# Mutating an antibody Fv against an ABM domain-containing protein

The target was an ABM domain-containing protein. Its binding site lay mainly on a helical surface, bordered by strand and loop residues, and the binder was an antibody Fv.

Target sequence: MYMVIRKYTRVRSVADAARRAKSGIGQILRQSPGFRSYYVLDGGDGVGVAVMIFEDRESASAANAKVLEFVQASLHDLDLGDPEIIAGEILVNIERDASSGMRCP

Starting Fv: VH: QVQLVQSGGEVKKPGASVKVSCKASGYNFTTGGMSWVRQAPGQGLEWMGWINNKSGATKYAQKVQGRVSMTIDTHTSTANMELRSLRSDDTAVYYCAKELYDKLGGGYLYFVLVWGQGTTVTVSS VL: DVVMTQSPLSLPVTLGQPASISCRSSQSLVNSDGDTGLSWFQQRPGQSPRRLIYKLSIQSSGVPDRFSGSGSGTDFTLKISRVEAEDVGVYYCMQTLQLPRTFGGGTKVEIK

Modelled complex:
Amino acid sequence: MYMVIRKYTRVRSVADAARRAKSGIGQILRQSPGFRSYYVLDGGDGVGVAVMIFEDRESASAANAKVLEFVQASLHDLDLGDPEIIAGEILVNIERDASSGMRCP
Amino acid sequence: QVQLVQSGGEVKKPGASVKVSCKASGYNFTTGGMSWVRQAPGQGLEWMGWINNKSGATKYAQKVQGRVSMTIDTHTSTANMELRSLRSDDTAVYYCAKELYDKLGGGYLYFVLVWGQGTTVTVSS
Amino acid sequence: DVVMTQSPLSLPVTLGQPASISCRSSQSLVNSDGDTGLSWFQQRPGQSPRRLIYKLSIQSSGVPDRFSGSGSGTDFTLKISRVEAEDVGVYYCMQTLQLPRTFGGGTKVEIK
């Protein structure tokens, strides 16, 4: 599994950016082969972070290029600037056991 | 809309200079780079040079090295290309082409996003 | 400099039939991340170039599905699955792995 993190700083309204990302980028990602998960979080003080998870690097590369172009064409009025991008193979993936009746500490 | 709008066509005499402008709208101008490409009548595409839209660093094609200057004006979101000491074989349509880059690992990869409409430069006596 | 060799120079095509254009680079276009710096452009008569494909195989928005790109690190193909009349024009490959950027010589597509 492969993760792509895009960090933006000095975002005027992270909530507004996230809402527009959900409708536009969400559609792109749902149609992208190998797509798994998408998260956008508010880091405070004008920091917005987008996290994308894919089956493999090739899927991530193709989807990231389309997202970059969407931001340039459809989100330019938000003046998001260049993101810091961190991407890599997921080396550890631990999820809560969904088994019925089991509780974690 | 991401757009590149270029200055109008020009007729020049040999030995003169020409300056072609390329104004960007609908995107963050300081991301990526700009290539300049020309096309002589009935010919293919010829790369002339490249400028980094943030740093202003340039690389010129060897054929035009010493006669070309490329600059960026971030206040007006405009790239400029000047070609000096014009010759008849400089007659061409001149294009700007905006490049973006992709950086997922440690490597950058540039690709063309969009082309300007072209500027015809005619050099005749 | 990376030399891009494109073939054929002229490609007469029949409407509704498939067509292929070949491009070869003098060295690999794959970067350290495994991405390929190869794009395809269409230039209709009297117009500026239009991007069809970038990063080897990624189709641009608004480009019909009949256009596809494929290849290896040095050998590349643009395919048109069913040629339409609007596909007339000159097609170029371009490498953007390194400076200077370089183009193939072009392939003129005509309806026969």
């Amino acid at each position: 599994m492969y993760m792509v993190i895009r960090k933006y700083t000095r975002v005027r309204s992270v909530a507004d950016a996230a809402r527009r990302a959900k409708s536009g980028i969400g559609q792109i990602l749902r149609q992208s082969p190998g797509f798994r998960s998408y998260y956008v979080l508010d880091g405070g003080d004008g920091v917005g972070v987008a996290v994308m998870i894919f089956e493999d690097r090739e899927s991530a590369s193709a989807a990231n290029a389309k997202v970059l172009e969407f931001v340039q064409a459809s989100l330019h009025d938000l003046d998001l600037g260049d993101p810091e991008i961190i991407a890599g193979e997921i080396l550890v993936n631990i999820e809560r056991d969904a088994s019925s009746g089991m509780r974690c500490p | 809309q991401v757009q590149l709008v270029q200055s109008g066509g020009e007729v020049k005499k040999p030995g003169a200079s020409v300056k072609v402008s390329c104004k960007a709208s609908g995107y963050n101008f300081t991301t990526g780079g700009m290539s300049w490409v020309r096309q002589a009548p009935g010919q293919g595409l010829e790369w002339m040079g490249w400028i980094n839209n943030k740093s202003g660093a340039t690389k010129y094609a060897q054929k035009v090295q010493g006669r070309v200057s490329m600059t960026i004006d971030t206040h007006t979101s405009t790239a400029n290309m000047e070609l000096r000491s014009l010759r008849s074989d400089d007659t061409a349509v001149y294009y700007c082409a905006k490049e973006l880059y992709d950086k997922l690992g440690g490597g950058y990869l540039y690709f063309v996003l969009v082309w300007g409409q072209g500027t015809t430069v005619t050099v005749s006596s | 400099d990376v030399v891009m060799t494109q073939s054929p120079l002229s490609l007469p095509v029949t409407l509704g039939q498939p067509a292929s254009i070949s491009c070869r680079s003098s060295q690999s276009l794959v970067n350290s991340d495994g991405d390929t710096g190869l794009s395809w452009f269409q230039q209709r008569p009297g117009q500026s170039p239009r991007r069809l494909i970038y990063k080897l195989s990624i189709q641009s928005s608004g480009v019909p599905d009949r256009f596809s790109g494929s290849g290896s690190g040095t050998d590349f193909t643009l395919k048109i699955s069913r040629v339409e009349a609007e596909d007339v024009g000159v097609y170029y490959c371009m490498q953007t792995l390194q400076l200077p950027r370089t183009f193939g010589g072009g392939t003129k597509v005509e309806i026969k």

Residues are numbered sequentially along each chain, not by an antibody convention. All structures and effects on binding described here were computed, and none was measured in a laboratory.

## Round 1: heavy-chain Pro31, light-chain Thr33 and Tyr58

The first variant carried proline in place of heavy-chain Thr31, threonine in place of light-chain Asp33 and tyrosine in place of light-chain Ile58. On the target, Thr31 had touched Asp82, Asp33 had formed a backbone hydrogen bond with Arg57, and Ile58 had rested against Ala62 and Lys66. The variant's predicted affinity seemed far lower than that of the starting design, which remained the incumbent. No reliable complex emerged, and no single mutation could be blamed.

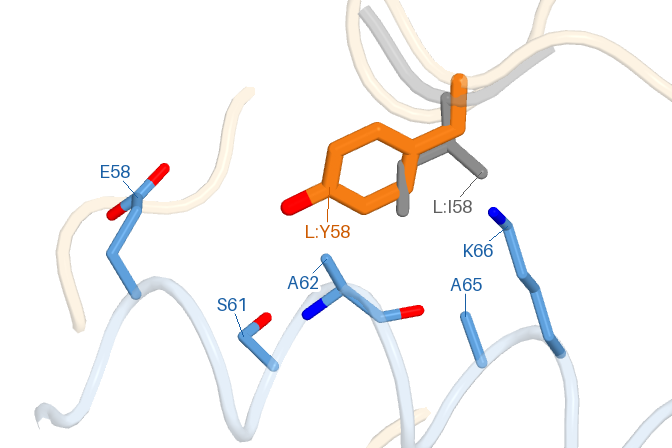
Tyrosine (orange) in place of light-chain Ile58 (gray), with target residues including Ala62 and Lys66 in blue. Throughout, dashed lines are the polar contacts of just the one model drawn; the text counts only contacts that most of the models share.

## Round 2: heavy-chain Ala100

Alanine was put in place of heavy-chain Leu100, a CDR-H3 residue lying against target Leu68 and Gln72. In the prediction, this appeared to compromise binding severely. The Fv could not be placed with confidence, but a methyl group was probably too short to supply leucine's nonpolar contact.

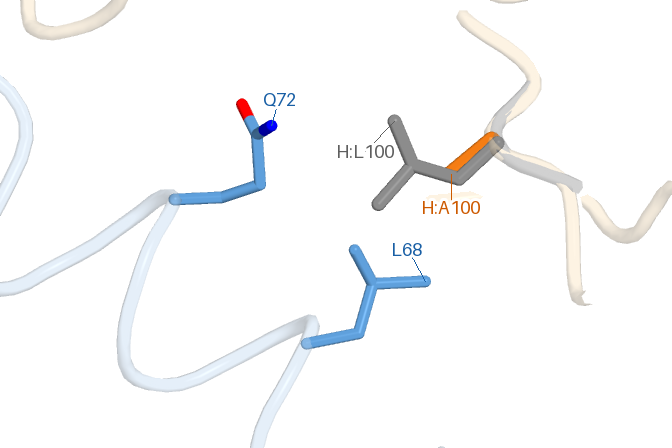
Alanine in place of heavy-chain Leu100, overlaid on the earlier pose beside target Leu68 and Gln72.

## Round 3: light-chain His55

This round tested histidine in place of light-chain Lys55, which had hydrogen-bonded from CDR-L2 to target Ser61, including its backbone. Computed affinity declined relative to the incumbent. The new geometry was uncertain, though histidine may have lacked the reach of lysine's flexible, amine-tipped side chain.

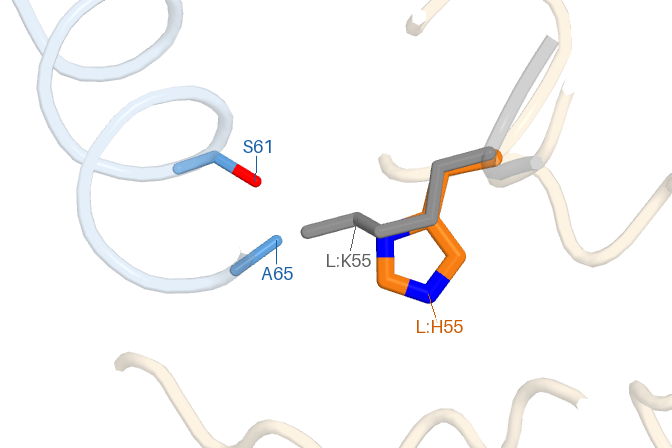
Histidine in place of light-chain Lys55, with target Ser61 and Ala65.

## Round 4: heavy-chain Leu27, light-chain Glu34 and Trp58

Leucine in place of heavy-chain Tyr27 accompanied glutamate and tryptophan in place of light-chain Gly34 and Ile58. Tyr27 had contacted target Gln72, Gly34 had grazed Arg57, and Ile58 had met Ala62 and Lys66. With these mutations, the modelled Fv appeared to bind much less tightly. Without a dependable structure, the contacts offered no explanation.

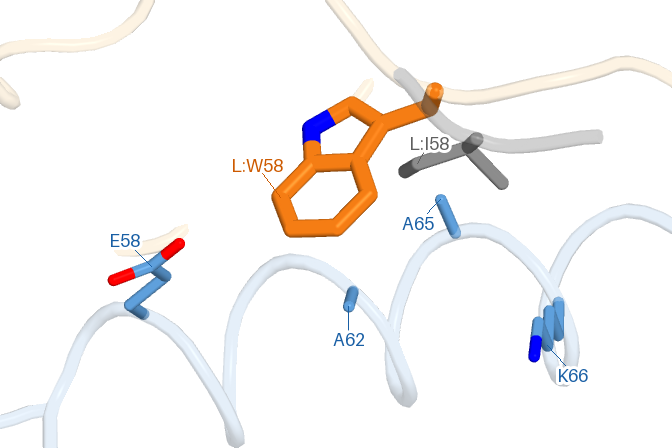
Tryptophan in place of light-chain Ile58, near target Ala62, Ala65 and Lys66.

## Round 5: heavy-chain Ser26 and Ile30, light-chain His33

The heavy chain received serine in place of Gly26, which had brushed target Gln72 and His76, and isoleucine in place of Thr30, which had brushed Asp82. Histidine went in place of light-chain Asp33, a partner of target Arg57. With these introduced, predicted affinity held roughly steady, and the incumbent was retained.

Ser26 skimmed His76, Ile30 made no lasting contact, and heavy-chain Lys103 gained packing against target Ile85. His33 kept the backbone hydrogen bond to Arg57, suggesting that this bond did not require aspartate.

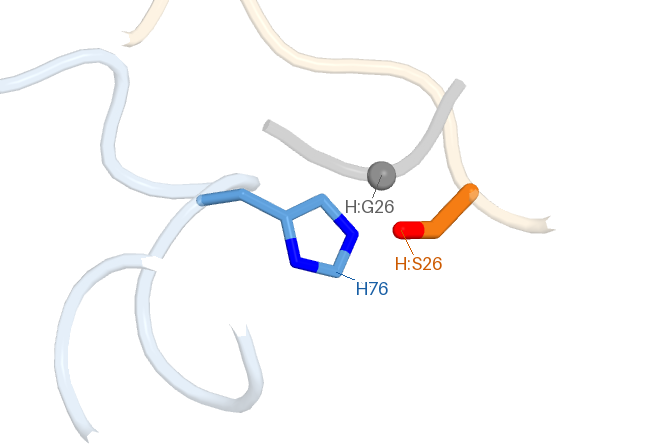
Serine in place of heavy-chain Gly26, beside target His76.

## Round 6: heavy-chain Arg100 and Gly111, light-chain Gly35

This variant had arginine in place of heavy-chain Leu100, and glycine in place of both heavy-chain Phe111 and light-chain Asp35. The heavy-chain pair had covered target Leu68, Glu69 and Gln72, while Asp35 had formed a salt bridge with Arg57 and a hydrogen bond with Ser61. Carrying these mutations, the Fv formed a far weaker predicted interaction than the incumbent. Its placement was unresolved; losing hydrophobic bulk and a charge pair together was a plausible cause.

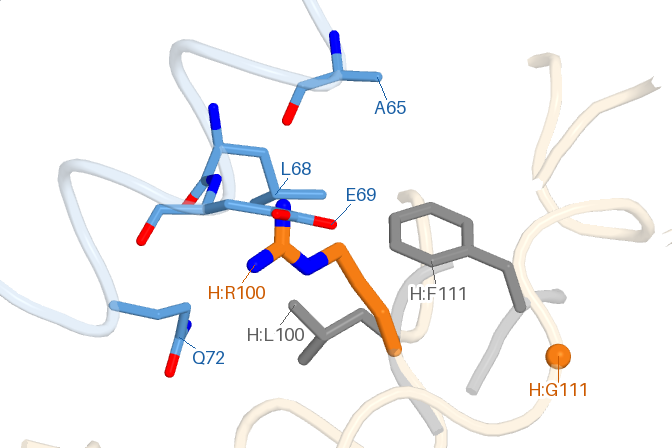
Arginine and glycine in place of heavy-chain Leu100 and Phe111, overlaid on the earlier pose near target Leu68, Glu69 and Gln72.

## Round 7: heavy-chain Arg101

Arginine was put in place of heavy-chain Tyr101, a CDR-H3 residue in marginal contact with target Leu68 and Asp82. The variant's computed affinity seemed far higher, and it became the incumbent.

Arg101 itself only grazed Leu68. Elsewhere in the heavy chain, Asn28 and Lys103 gained backbone hydrogen bonds to target Gln72 and Asn64, respectively, and Asp102 settled against Ala65. Heavy-chain Tyr27 lost its packing on Gln72, as did light-chain Tyr54 on Ala65. The benefit was therefore probably indirect, arising from how the loops sat.

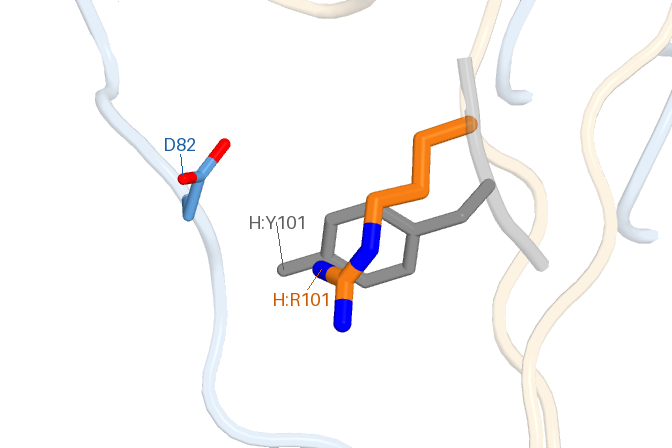
Arginine in place of heavy-chain Tyr101, with target Asp82.

## Round 8: heavy-chain Arg104

Arginine was next tried in place of heavy-chain Leu104, which had nestled among target Val4, Ser61, Asn64 and Ala87. In the model, the mutation appeared to compromise binding greatly.

Arg104 hydrogen-bonded to target Tyr2 and still met Ser61 and Asn64, but left Val4 and Ala87 and approached the positively charged Arg57. The salt bridge from light-chain Asp35 to Arg57 also disappeared. Charge repulsion and lost nonpolar packing likely outweighed the new bond.

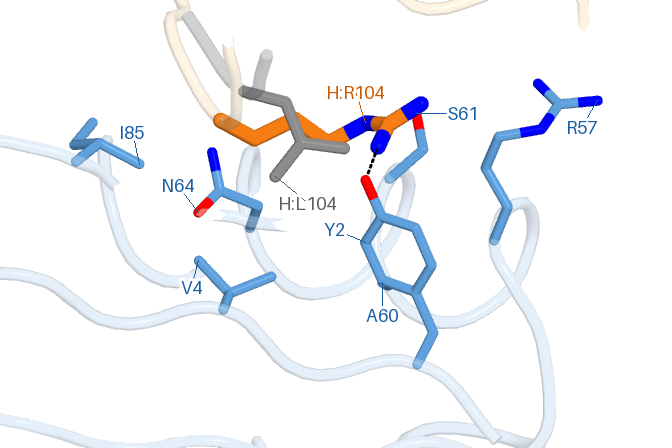
Arginine in place of heavy-chain Leu104, among target Tyr2, Val4, Arg57, Ser61 and Asn64.

## Round 9: heavy-chain Tyr101, Val102 and Ile104

Tyrosine returned in place of heavy-chain Arg101, with valine in place of Asp102 and isoleucine in place of Leu104. Arg101 had skimmed target Leu68, Asp102 had hydrogen-bonded to Asn64 and touched Ala65, and Leu104 had contacted Val4, Ser61, Asn64 and Ala87. In silico, affinity declined steeply relative to the incumbent. No trustworthy arrangement was obtained. Reversing the seventh round probably contributed, but the other mutations' effects could not be separated.

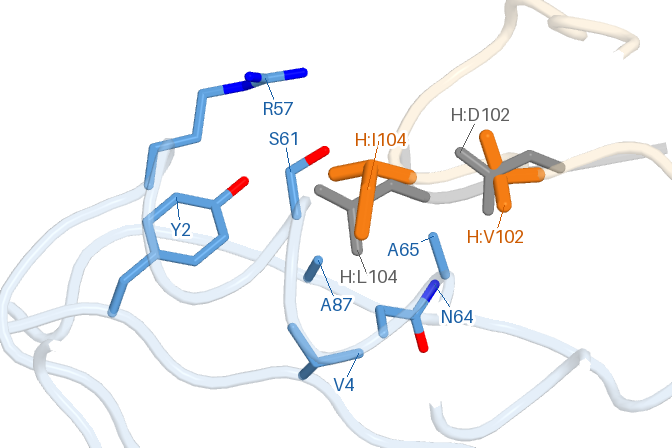
Isoleucine and valine in place of heavy-chain Leu104 and Asp102, near target Val4, Asn64, Ala65 and Ala87.

## Round 10: heavy-chain Trp113, light-chain Pro57 and Val58

Tryptophan in place of heavy-chain Leu113 was combined with proline and valine in place of light-chain Ser57 and Ile58. In the incumbent, Leu113 had touched target Glu69 and Ile58 had touched Ala62, while Ser57 had no consistent partner. With these mutations, the modelled Fv appeared to bind much more tightly, and it became the incumbent.

Trp113 spread across target Glu69, Gln72 and Ala73, Val58 kept Ala62, and Pro57 remained unengaged. Heavy-chain Asp102 and light-chain Tyr54 and Lys55 gained packing, although Tyr54 and heavy-chain Asn28 lost hydrogen bonds and heavy-chain Phe111 left target Leu68. The broad indole ring plausibly helped by covering more helical surface, but no variant isolated it.

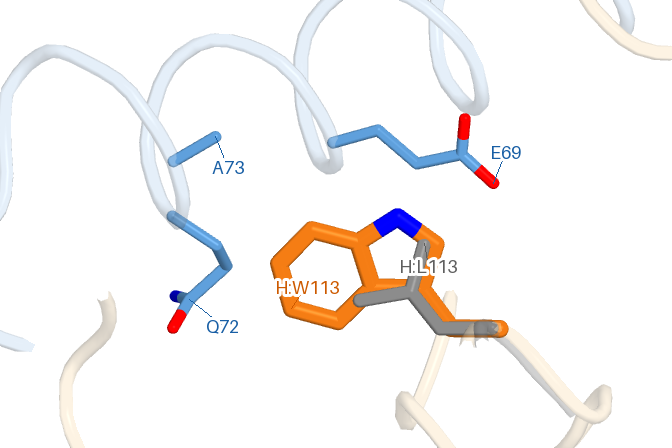
Tryptophan in place of heavy-chain Leu113, with target Glu69, Gln72 and Ala73.

## Round 11: heavy-chain Thr28

Threonine went in place of heavy-chain Asn28, a CDR-H1 residue at the fringe of target Gln72, His76 and Asp79. With it introduced, predicted affinity was about unchanged, and the incumbent stood. Thr28 still brushed Gln72 and His76, consistent with a peripheral position that accepted either small polar residue.

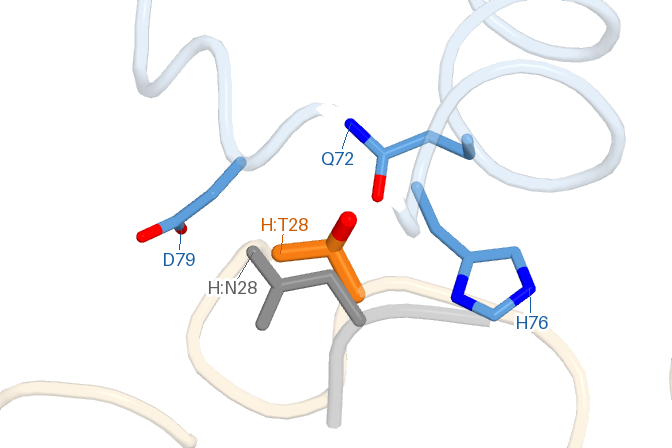
Threonine in place of heavy-chain Asn28, near target Gln72, His76 and Asp79.

## Round 12: light-chain Leu35

Leucine was tested in place of light-chain Asp35, the CDR-L1 partner of target Arg57 and Ser61. Carrying it, the Fv formed a weaker computed interaction than the incumbent. Leu35 made only glancing contact with Ser61. New contacts, from heavy-chain Phe111 to target Leu68 and from light-chain Gln59 to target Lys66, apparently did not repay the lost salt bridge and hydrogen bond.

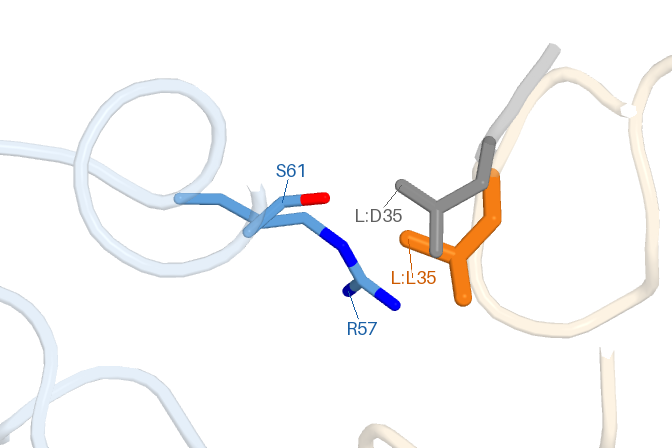
Leucine in place of light-chain Asp35, beside target Arg57 and Ser61.

## Round 13: heavy-chain Ile100

Isoleucine was put in place of heavy-chain Leu100, which by then lay against target Leu68, Glu69 and Gln72. Predicted affinity seemed lower than the incumbent's. Ile100 retained Leu68 and Glu69 but lost Gln72. Together with the alanine result, this suggested that leucine's reach and shape mattered as well as its hydrophobicity.

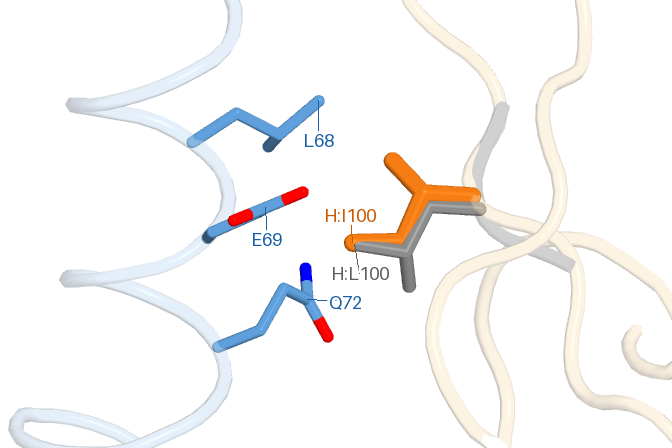
Isoleucine in place of heavy-chain Leu100, with target Leu68, Glu69 and Gln72.

## Round 14: heavy-chain Lys104

Lysine went in place of heavy-chain Leu104, which had remained against target Val4, Ser61, Asn64 and Ala87. By computation, this appeared to impair binding severely. Lys104 lost all that packing and lay near target Arg57, while neighbouring heavy-chain Asp102 and Lys103 also shed contacts. As with arginine, a positive charge seemed ill suited to a partly nonpolar patch beside another cation.

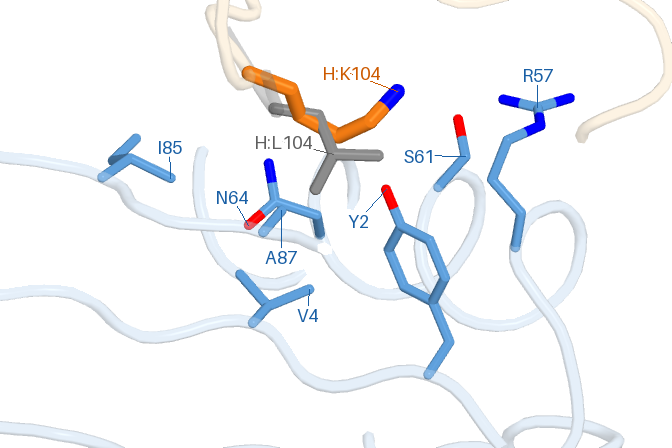
Lysine in place of heavy-chain Leu104, among target Val4, Arg57, Ser61, Asn64 and Ala87.

## The resulting design

The best design came from the tenth round and was predicted to bind far better than the starting Fv, with a confidently modelled interface. It carried heavy-chain Arg101 and Trp113 and light-chain Pro57 and Val58.

Final Fv: VH: QVQLVQSGGEVKKPGASVKVSCKASGYNFTTGGMSWVRQAPGQGLEWMGWINNKSGATKYAQKVQGRVSMTIDTHTSTANMELRSLRSDDTAVYYCAKELRDKLGGGYLYFVWVWGQGTTVTVSS VL: DVVMTQSPLSLPVTLGQPASISCRSSQSLVNSDGDTGLSWFQQRPGQSPRRLIYKLPVQSSGVPDRFSGSGSGTDFTLKISRVEAEDVGVYYCMQTLQLPRTFGGGTKVEIK

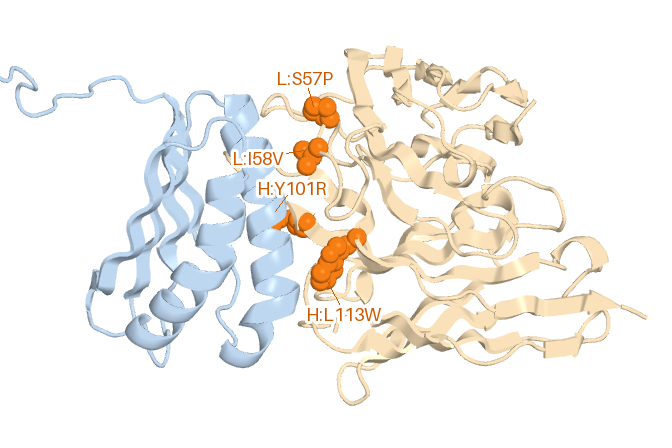
The final complex, with the target in pale blue, the Fv in pale orange and side chains differing from the start as orange spheres.

## What the target asked of a binder

The predictions favored hydrophobic CDR-H3 contacts: leucine at heavy-chain 100 against target Leu68, Glu69 and Gln72, and leucine at heavy-chain 104 reaching Val4 and Ala87. They also favored heavy-chain Arg101, probably for an indirect effect, and heavy-chain Trp113, at least alongside light-chain Pro57 and Val58.

Around this core, they favored matched polar groups, with light-chain Asp35 facing target Arg57 and light-chain Lys55 bonding to Ser61. The hydrogen bond from heavy-chain Asp102 to target Asn64 and the salt bridge from light-chain Arg51 to target Glu69 persisted, although neither was tested alone.

The predictions argued against a positive charge at heavy-chain 104, a shorter or differently branched side chain at heavy-chain 100, a nonpolar residue at light-chain 35 and histidine at light-chain 55. Large aromatics at light-chain 58 were also suspect, but only on evidence from combined mutations.